Engineer: The binder covers a mostly helical stretch of a bacterial DUF305 domain-containing protein, along with the loop that follows.

The target sequence: MRTSSLLVTLALGITILRTASPSNPEPTPDIALDQAMAAMHSAMAKIRCSGNPDADFARMMIPYHQGAIDMAKVELHFGKDLRLRRLAQEIIVTQQSEIQVMRAALEAYDLSSADPKRNNWCTP

The starting design, an 85-residue minibinder: SLEEEREFLIGLIEGLQRKIQRARDNVQRAAQELAEAEGEGASPSKIRRARAFLRAYRNMLRNYQQKLQQHQEELAEVEAEMAAA

Folding the sequences together gives this model.
Amino acid sequence: MRTSSLLVTLALGITILRTASPSNPEPTPDIALDQAMAAMHSAMAKIRCSGNPDADFARMMIPYHQGAIDMAKVELHFGKDLRLRRLAQEIIVTQQSEIQVMRAALEAYDLSSADPKRNNWCTP
Amino acid sequence: SLEEEREFLIGLIEGLQRKIQRARDNVQRAAQELAEAEGEGASPSKIRRARAFLRAYRNMLRNYQQKLQQHQEELAEVEAEMAAA
């Protein structure tokens, strides 16, 4: 007389614990482009017209250029057309360089003269 | 196709060569403006801004020339592949 069968039926569903759950799926290319566009427009909407057209040009064109750079990065992340990928790399380099020029130009202007009541971008 | 890639790269090279010429002209202009500001004893802030312009255009020219070299190397690779086909 010796039969002690401890049937411990552990239905272990093997849960592969990953340290990084996919809780935030990578955006699709169209969503990534929309996010770049939205960020660009948000940055541009914060800019108040100073009345100096050179300063206003540079201040608006900087976030516009950054938006184009961000879209070119989407092409580099998702795109497979080698021609467009090469163009995107050139866009990044050229527009980053133009941003540097525009920032240098802005050092010449007194941005404290911006009218805080002006909420529209330099339209009459 | 390799011929389509070749034609596309040639277009990129030609466009970038025009941008390089404009950048060279702007470096020359910025260098002259800095020299004039220094020669007339302009304010430190005016001289600092003129130096910032010159530096930015020199960086642009260097960056464009490096990208042009990369495109020319890519074109040479494509043309070598076409010749071997």

How do they meet?

Analyst: The binder's first helix lies against the target's Arg83, Arg86 and Leu87, and its second runs from Arg86 past Val93 and Val101 to Ala108. Residues cited from 82 upward are the target's; lower numbers are the binder's. All structures and outcomes here come from computation, not experiment.

Engineer: Which binds more strongly, the starting design or a variant with aspartate in place of Leu9?

Analyst: The starting design, by prediction. Leu9 rests against the target's Arg86, while the variant cannot be placed reliably. Despite its complementary charge, aspartate probably offers too little nonpolar surface for arginine's long stem.

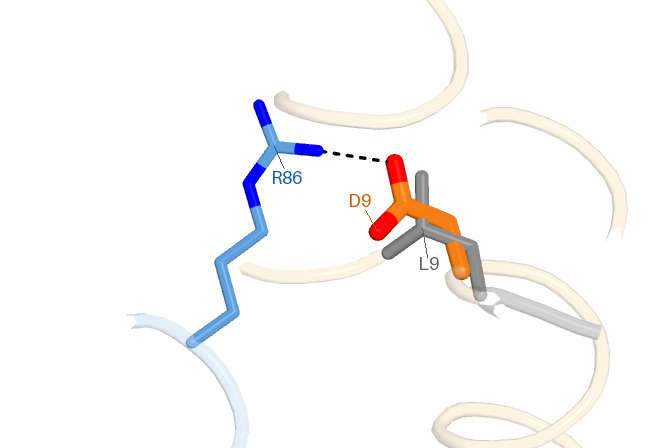
Aspartate in place of Leu9 near Arg86, with the old side chain gray, the new one orange and the target blue. Here and below, any dashes link polar atoms that lie close in one sampled model; the text counts only contacts that most of the models share.

Engineer: Is phenylalanine in place of His71 likely to gain or lose affinity?

Analyst: Likely to gain. Histidine only grazes Arg86 and Glu90, whereas phenylalanine settles against both, plausibly covering their carbon stems. Elsewhere, Lys19 now meets Thr94, Ala52 meets Ala104 and Tyr64 meets Val93. This becomes the parent sequence, on which further substitutions are made.

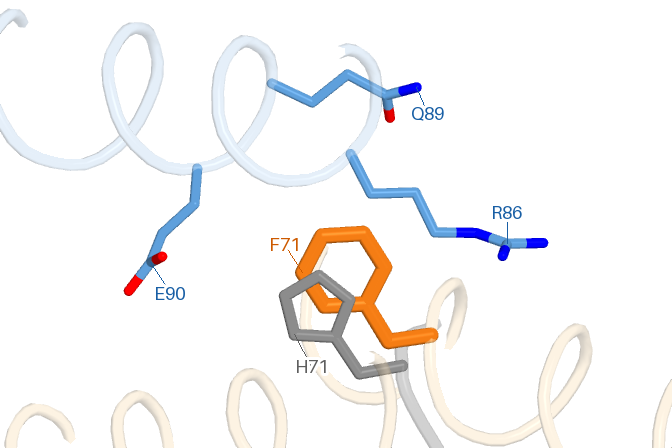
Phenylalanine in place of His71, with the target's Arg86, Gln89 and Glu90.

Engineer: With alanine in place of Lys19 and lysine in place of Ala52, does binding match, exceed or fall short of the parent's?

Analyst: It is predicted to fall far short. The original residues touch Thr94 and Ala104 respectively, and no dependable complex emerges without them. Lysine may crowd Ala104, but the two effects cannot be separated.

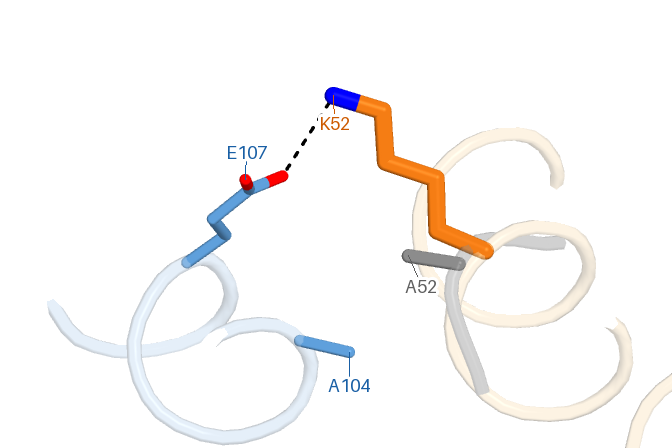
Lysine in place of Ala52, with the target's Ala104 and Glu107.

Engineer: Does glutamine in place of Phe71 reduce affinity?

Analyst: Yes, in the model. Glutamine hydrogen-bonds to Glu90 but gives up the ring's packing. Lys19 also leaves Thr94, and Lys67 and Gln70 lose hydrogen bonds to Gln89. Nonpolar coverage seems worth more here than a polar link.

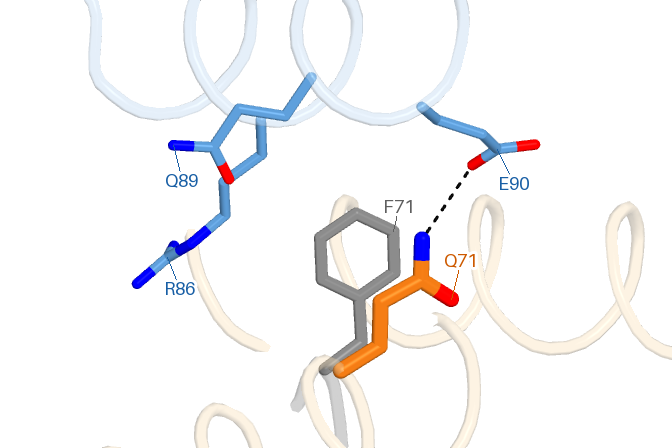
Glutamine in place of Phe71, with the target's Arg86, Gln89 and Glu90.

Engineer: Does lysine in place of Glu5 improve binding?

Analyst: No, predicted binding is much worse. Glu5 forms a salt bridge with Arg86; with lysine, the binder's position becomes uncertain. Repulsion between positive charges is a likely cause.

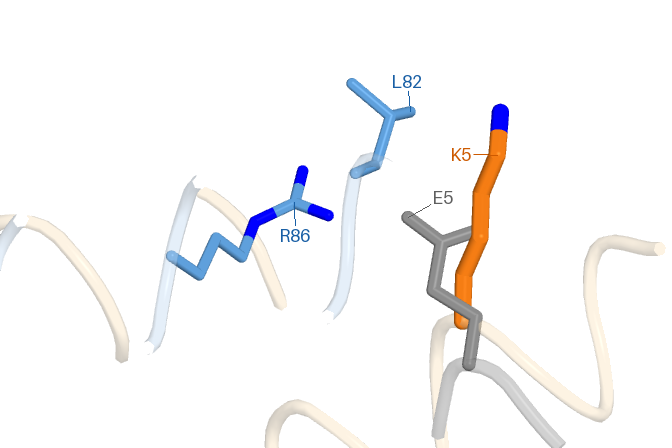
Lysine in place of Glu5, with the target's Leu82 and Arg86.

Engineer: With glutamine in place of Glu74, does the variant bind more tightly?

Analyst: No, computed binding is weaker. Glutamine stays against Arg86, but the salt bridge becomes a hydrogen bond, and Gln70 loses its bond to Gln89. Which loss matters is unclear.

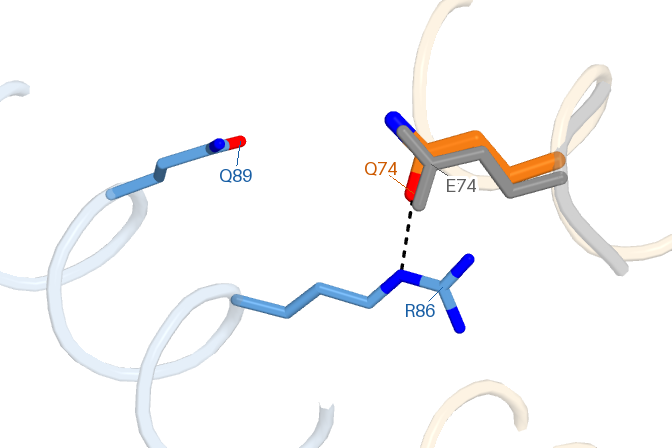
Glutamine in place of Glu74, with the target's Arg86 and Gln89.

Engineer: How does glutamate in place of Arg48 rank against the parent?

Analyst: The parent is predicted to bind more strongly. Arg48 just brushes Glu107, and glutamate makes no lasting contact, perhaps because like charges repel. Phe53 also loses Ala104, and Ala56 loses Gln100.

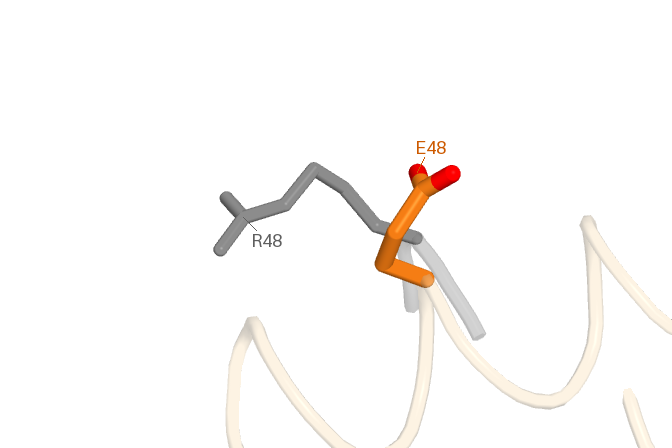
Glutamate in place of Arg48, with no target residue near enough to show.

Engineer: Should histidine in place of Ala56 gain or lose affinity?

Analyst: A large loss is expected. Alanine nestles against Gln100 and Val101, and the variant has no convincing bound arrangement. The helices probably sit too close there for a ring.

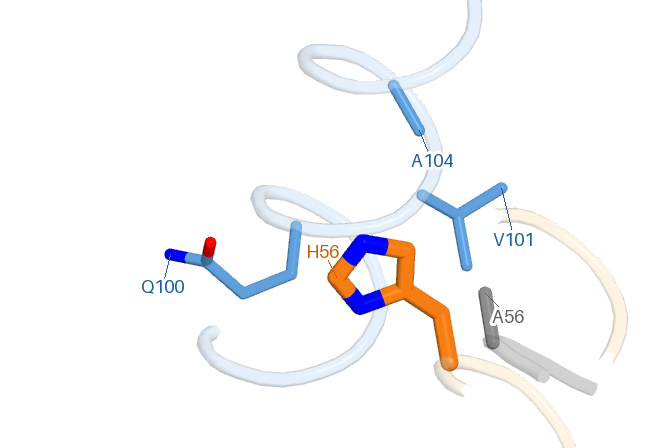
Histidine in place of Ala56, with the target's Gln100, Val101 and Ala104.

Engineer: Does tyrosine in place of Ala52 retain the parent's binding?

Analyst: It falls short in the prediction. Tyrosine reaches Glu107 instead of Ala104, while Phe53 loses Val101, Ala56 loses Gln100 and Tyr64 loses Val93. That suggests its bulk wedges the helices apart.

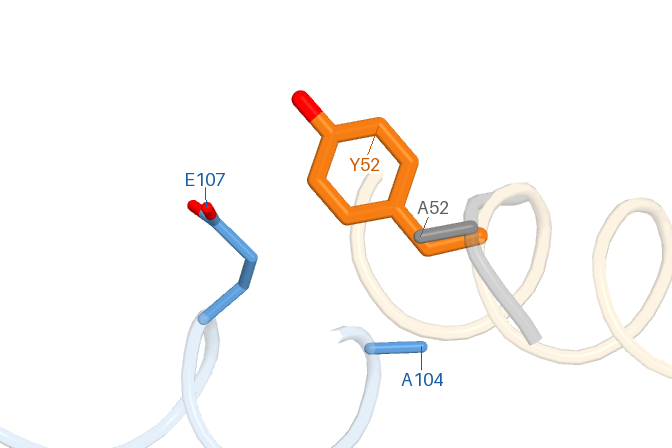
Tyrosine in place of Ala52, with the target's Ala104 and Glu107.

Engineer: Do tyrosine in place of Lys67 and aspartate in place of Phe71 together reduce affinity?

Analyst: Yes, sharply, as modelled. In the parent, Lys67 hydrogen-bonds to Gln89 and touches Val93, while Phe71 covers Arg86 and Glu90. The variant yields no trustworthy complex. Aspartate may repel Glu90, though tyrosine could also be responsible.

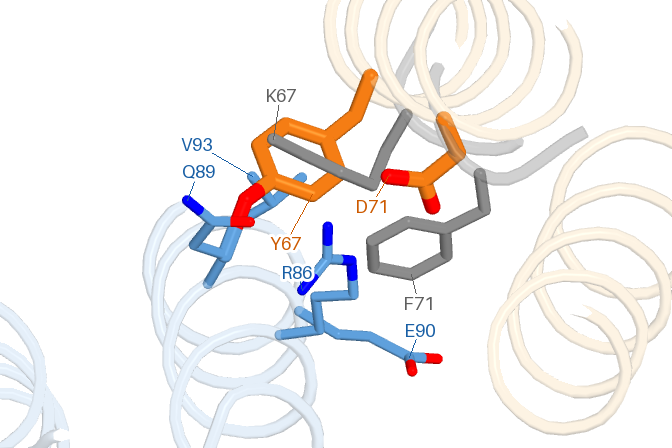
Tyrosine in place of Lys67 and aspartate in place of Phe71, with the target's Arg86, Gln89, Glu90 and Val93.

Engineer: Does leucine in place of Lys67 make it bind better?

Analyst: Yes, predicted binding goes up. The hydrogen bond to Gln89 disappears, but leucine fits against Glu90 and Val93. A compact hydrophobic group probably suits that valine and is easier to bury than a charge. The parent sequence now carries Leu67 and Phe71.

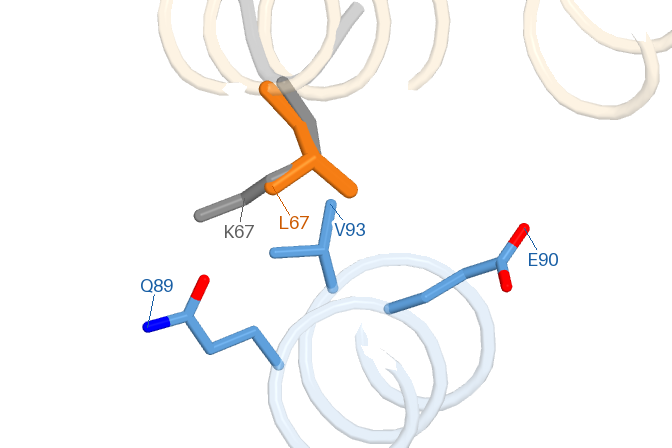
Leucine in place of Lys67, with the target's Gln89, Glu90 and Val93.

Engineer: Is binding tighter with phenylalanine in place of Arg49 and threonine in place of Tyr64?

Analyst: No, it is computed to be far weaker. Phenylalanine keeps Ala108 but cannot make arginine's hydrogen bond to the Ala105 backbone. Threonine only skims Val93, where tyrosine spans Val93, Thr94 and Ser97. Ala52 loses Ala104, although Leu16 gains Glu90 and Leu67 gains Gln89. Either substitution could account for the drop.

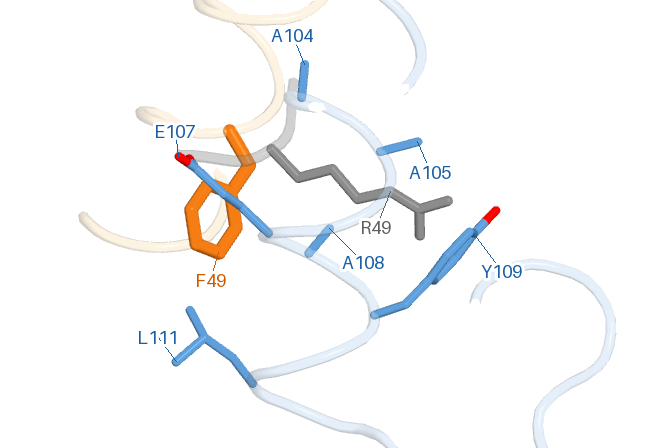
Phenylalanine in place of Arg49, with target residues including Ala105, Ala108 and Tyr109.

Engineer: Which is stronger, the parent or a variant with arginine in place of Glu5?

Analyst: The parent, by a wide predicted margin. Arginine lies against Leu82, the salt bridge to Arg86 is gone, and Tyr64 loses Ser97. As with lysine, positive charge seems unwelcome here.

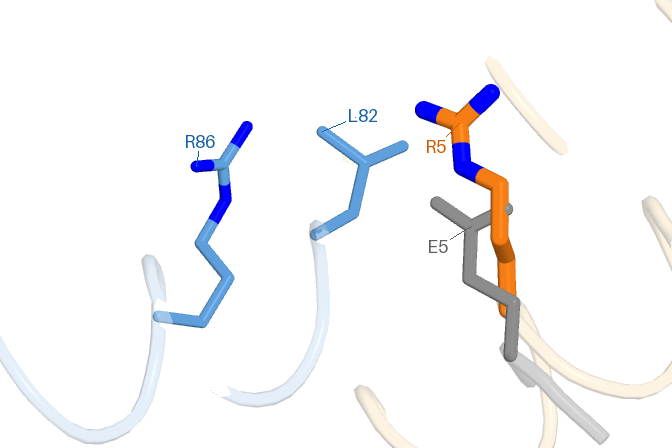
Arginine in place of Glu5, with the target's Leu82 and Arg86.

Engineer: Would valine in place of Phe53 gain or lose affinity?

Analyst: Likely neither, so the parent stays. Phenylalanine touches Val101, Ala104 and Ala105, and valine only Ala104. Leu67 gains Gln89 while Tyr64 loses Ser97. The ring appears dispensable.

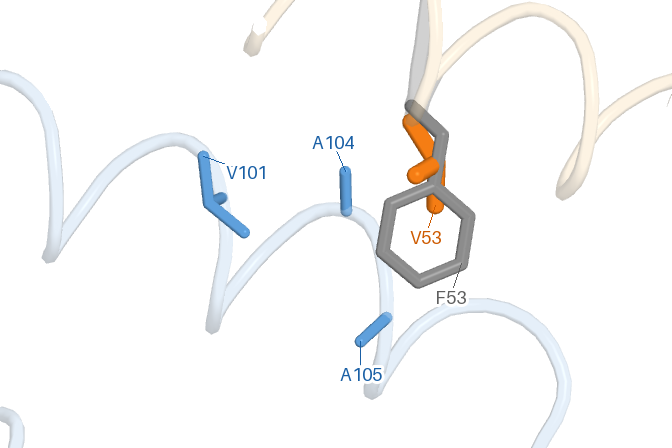
Valine in place of Phe53, with the target's Val101, Ala104 and Ala105.

Engineer: With phenylalanine in place of Leu12 and isoleucine in place of Ala56, is binding retained?

Analyst: It is expected to fall well short. Leu12 lies against Arg86 and Ala56 against Gln100 and Val101; with both enlarged, the model finds no reliable fit. Crowding at 56 would agree with the histidine result, but this pair does not isolate it.

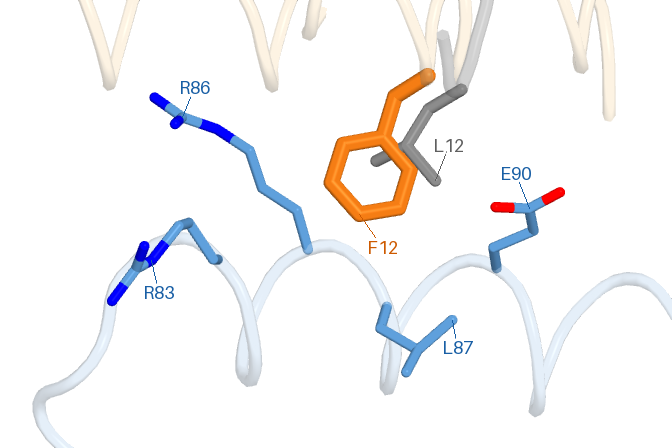
Phenylalanine in place of Leu12, with the target's Arg83, Arg86, Leu87 and Glu90.

Engineer: Does tyrosine in place of Ser45 reduce affinity?

Analyst: No, predicted affinity holds, and the parent is kept. Serine scarcely reaches Ala108, whereas tyrosine leans on it and hydrogen-bonds to its backbone. The contacts do not explain why this brings no gain.

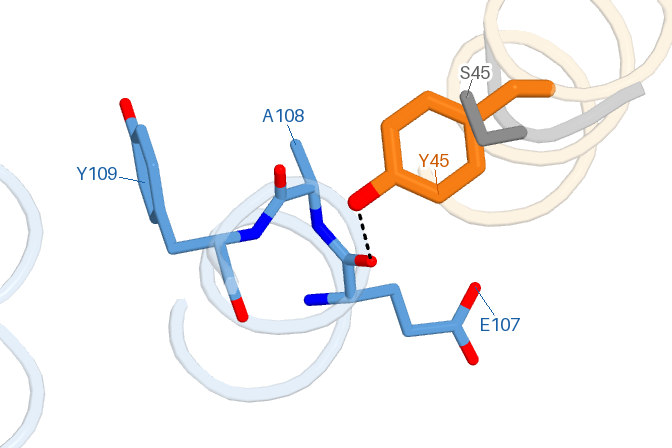
Tyrosine in place of Ser45, with the target's Glu107, Ala108 and Tyr109.

Engineer: Do leucine in place of Phe53 and asparagine in place of Glu74 improve binding?

Analyst: Yes, computed binding rises, and both enter the parent sequence. Leucine keeps Ala104 and Ala105 but releases Val101. Asparagine touches Arg86 without a salt bridge, so that bridge appears optional, and Phe71 picks up contact with Glu90. The helix may seat better, but neither substitution can be credited alone.

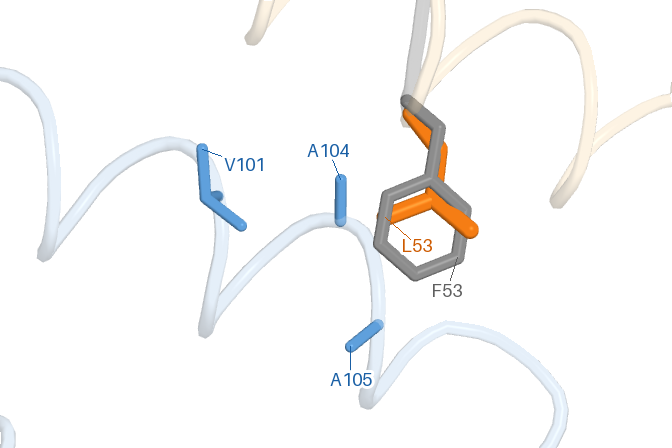
Leucine in place of Phe53, with the target's Val101, Ala104 and Ala105.

Engineer: Does it bind more tightly with serine in place of Phe8 and glutamate in place of Ser45?

Analyst: No, predicted binding is essentially unchanged, so the parent stands. Position 8 still touches Arg83, and neither residue at 45 holds a steady contact. Leu12 gains Leu87 and Arg48 forms a salt bridge with Glu107, perhaps offsetting Ala52 and Leu53 losing their target contacts.

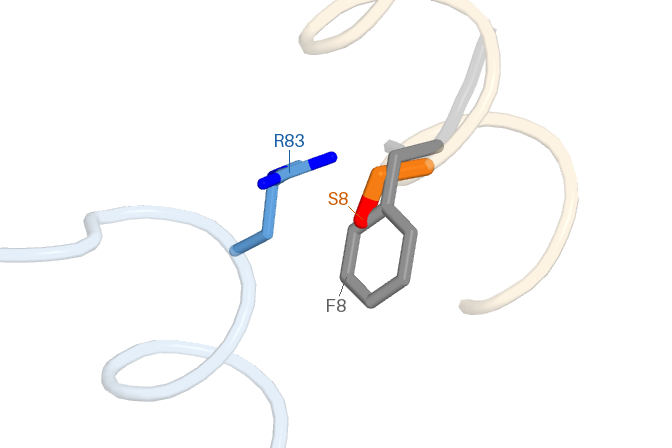
Serine in place of Phe8, with the target's Arg83.

Engineer: Which design comes out best overall?

Analyst: The one carrying Leu53, Leu67, Phe71 and Asn74. It is predicted to bind far better than the start, with a confidently modelled interface.

Its sequence: SLEEEREFLIGLIEGLQRKIQRARDNVQRAAQELAEAEGEGASPSKIRRARALLRAYRNMLRNYQQLLQQFQENLAEVEAEMAAA

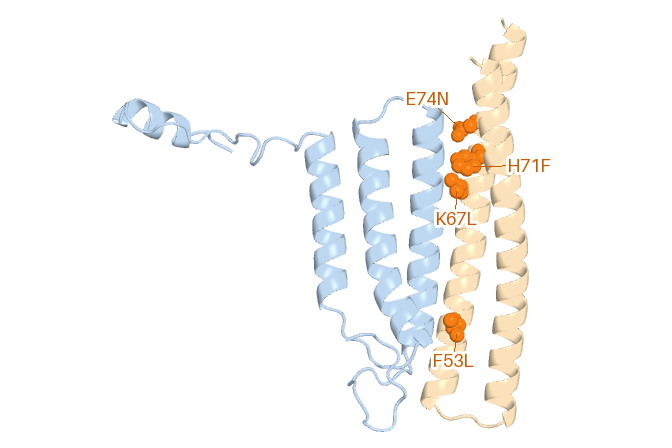
The final complex, with the target pale blue, the binder pale orange and side chains differing from the start as orange spheres.

Engineer: What does this target want from a binder?

Analyst: The predictions favor nonpolar packing, even against charged residues: Leu9, Leu12 and Phe71 around the target's Arg86, and Leu67 against Glu90 and Val93. They favor glutamate at binder position 5, small alanines at 52 and 56, and a hydrophobic residue at 53, which need not be aromatic.

Tyr64 and the backbone hydrogen bond from Arg49 look worth keeping, though they are only replaced together. Tyr57, Met60 and Asn63 cover the target's Ser97, Glu98 and Val101 but are untested. Positions 8 and 45 seem tolerant, while 74 can be neutral, at least as asparagine alongside Leu53.

The predictions argue against positive charge at 5, acidic residues at 9 or 48, a polar side chain at 71, and bulk at 52 or 56.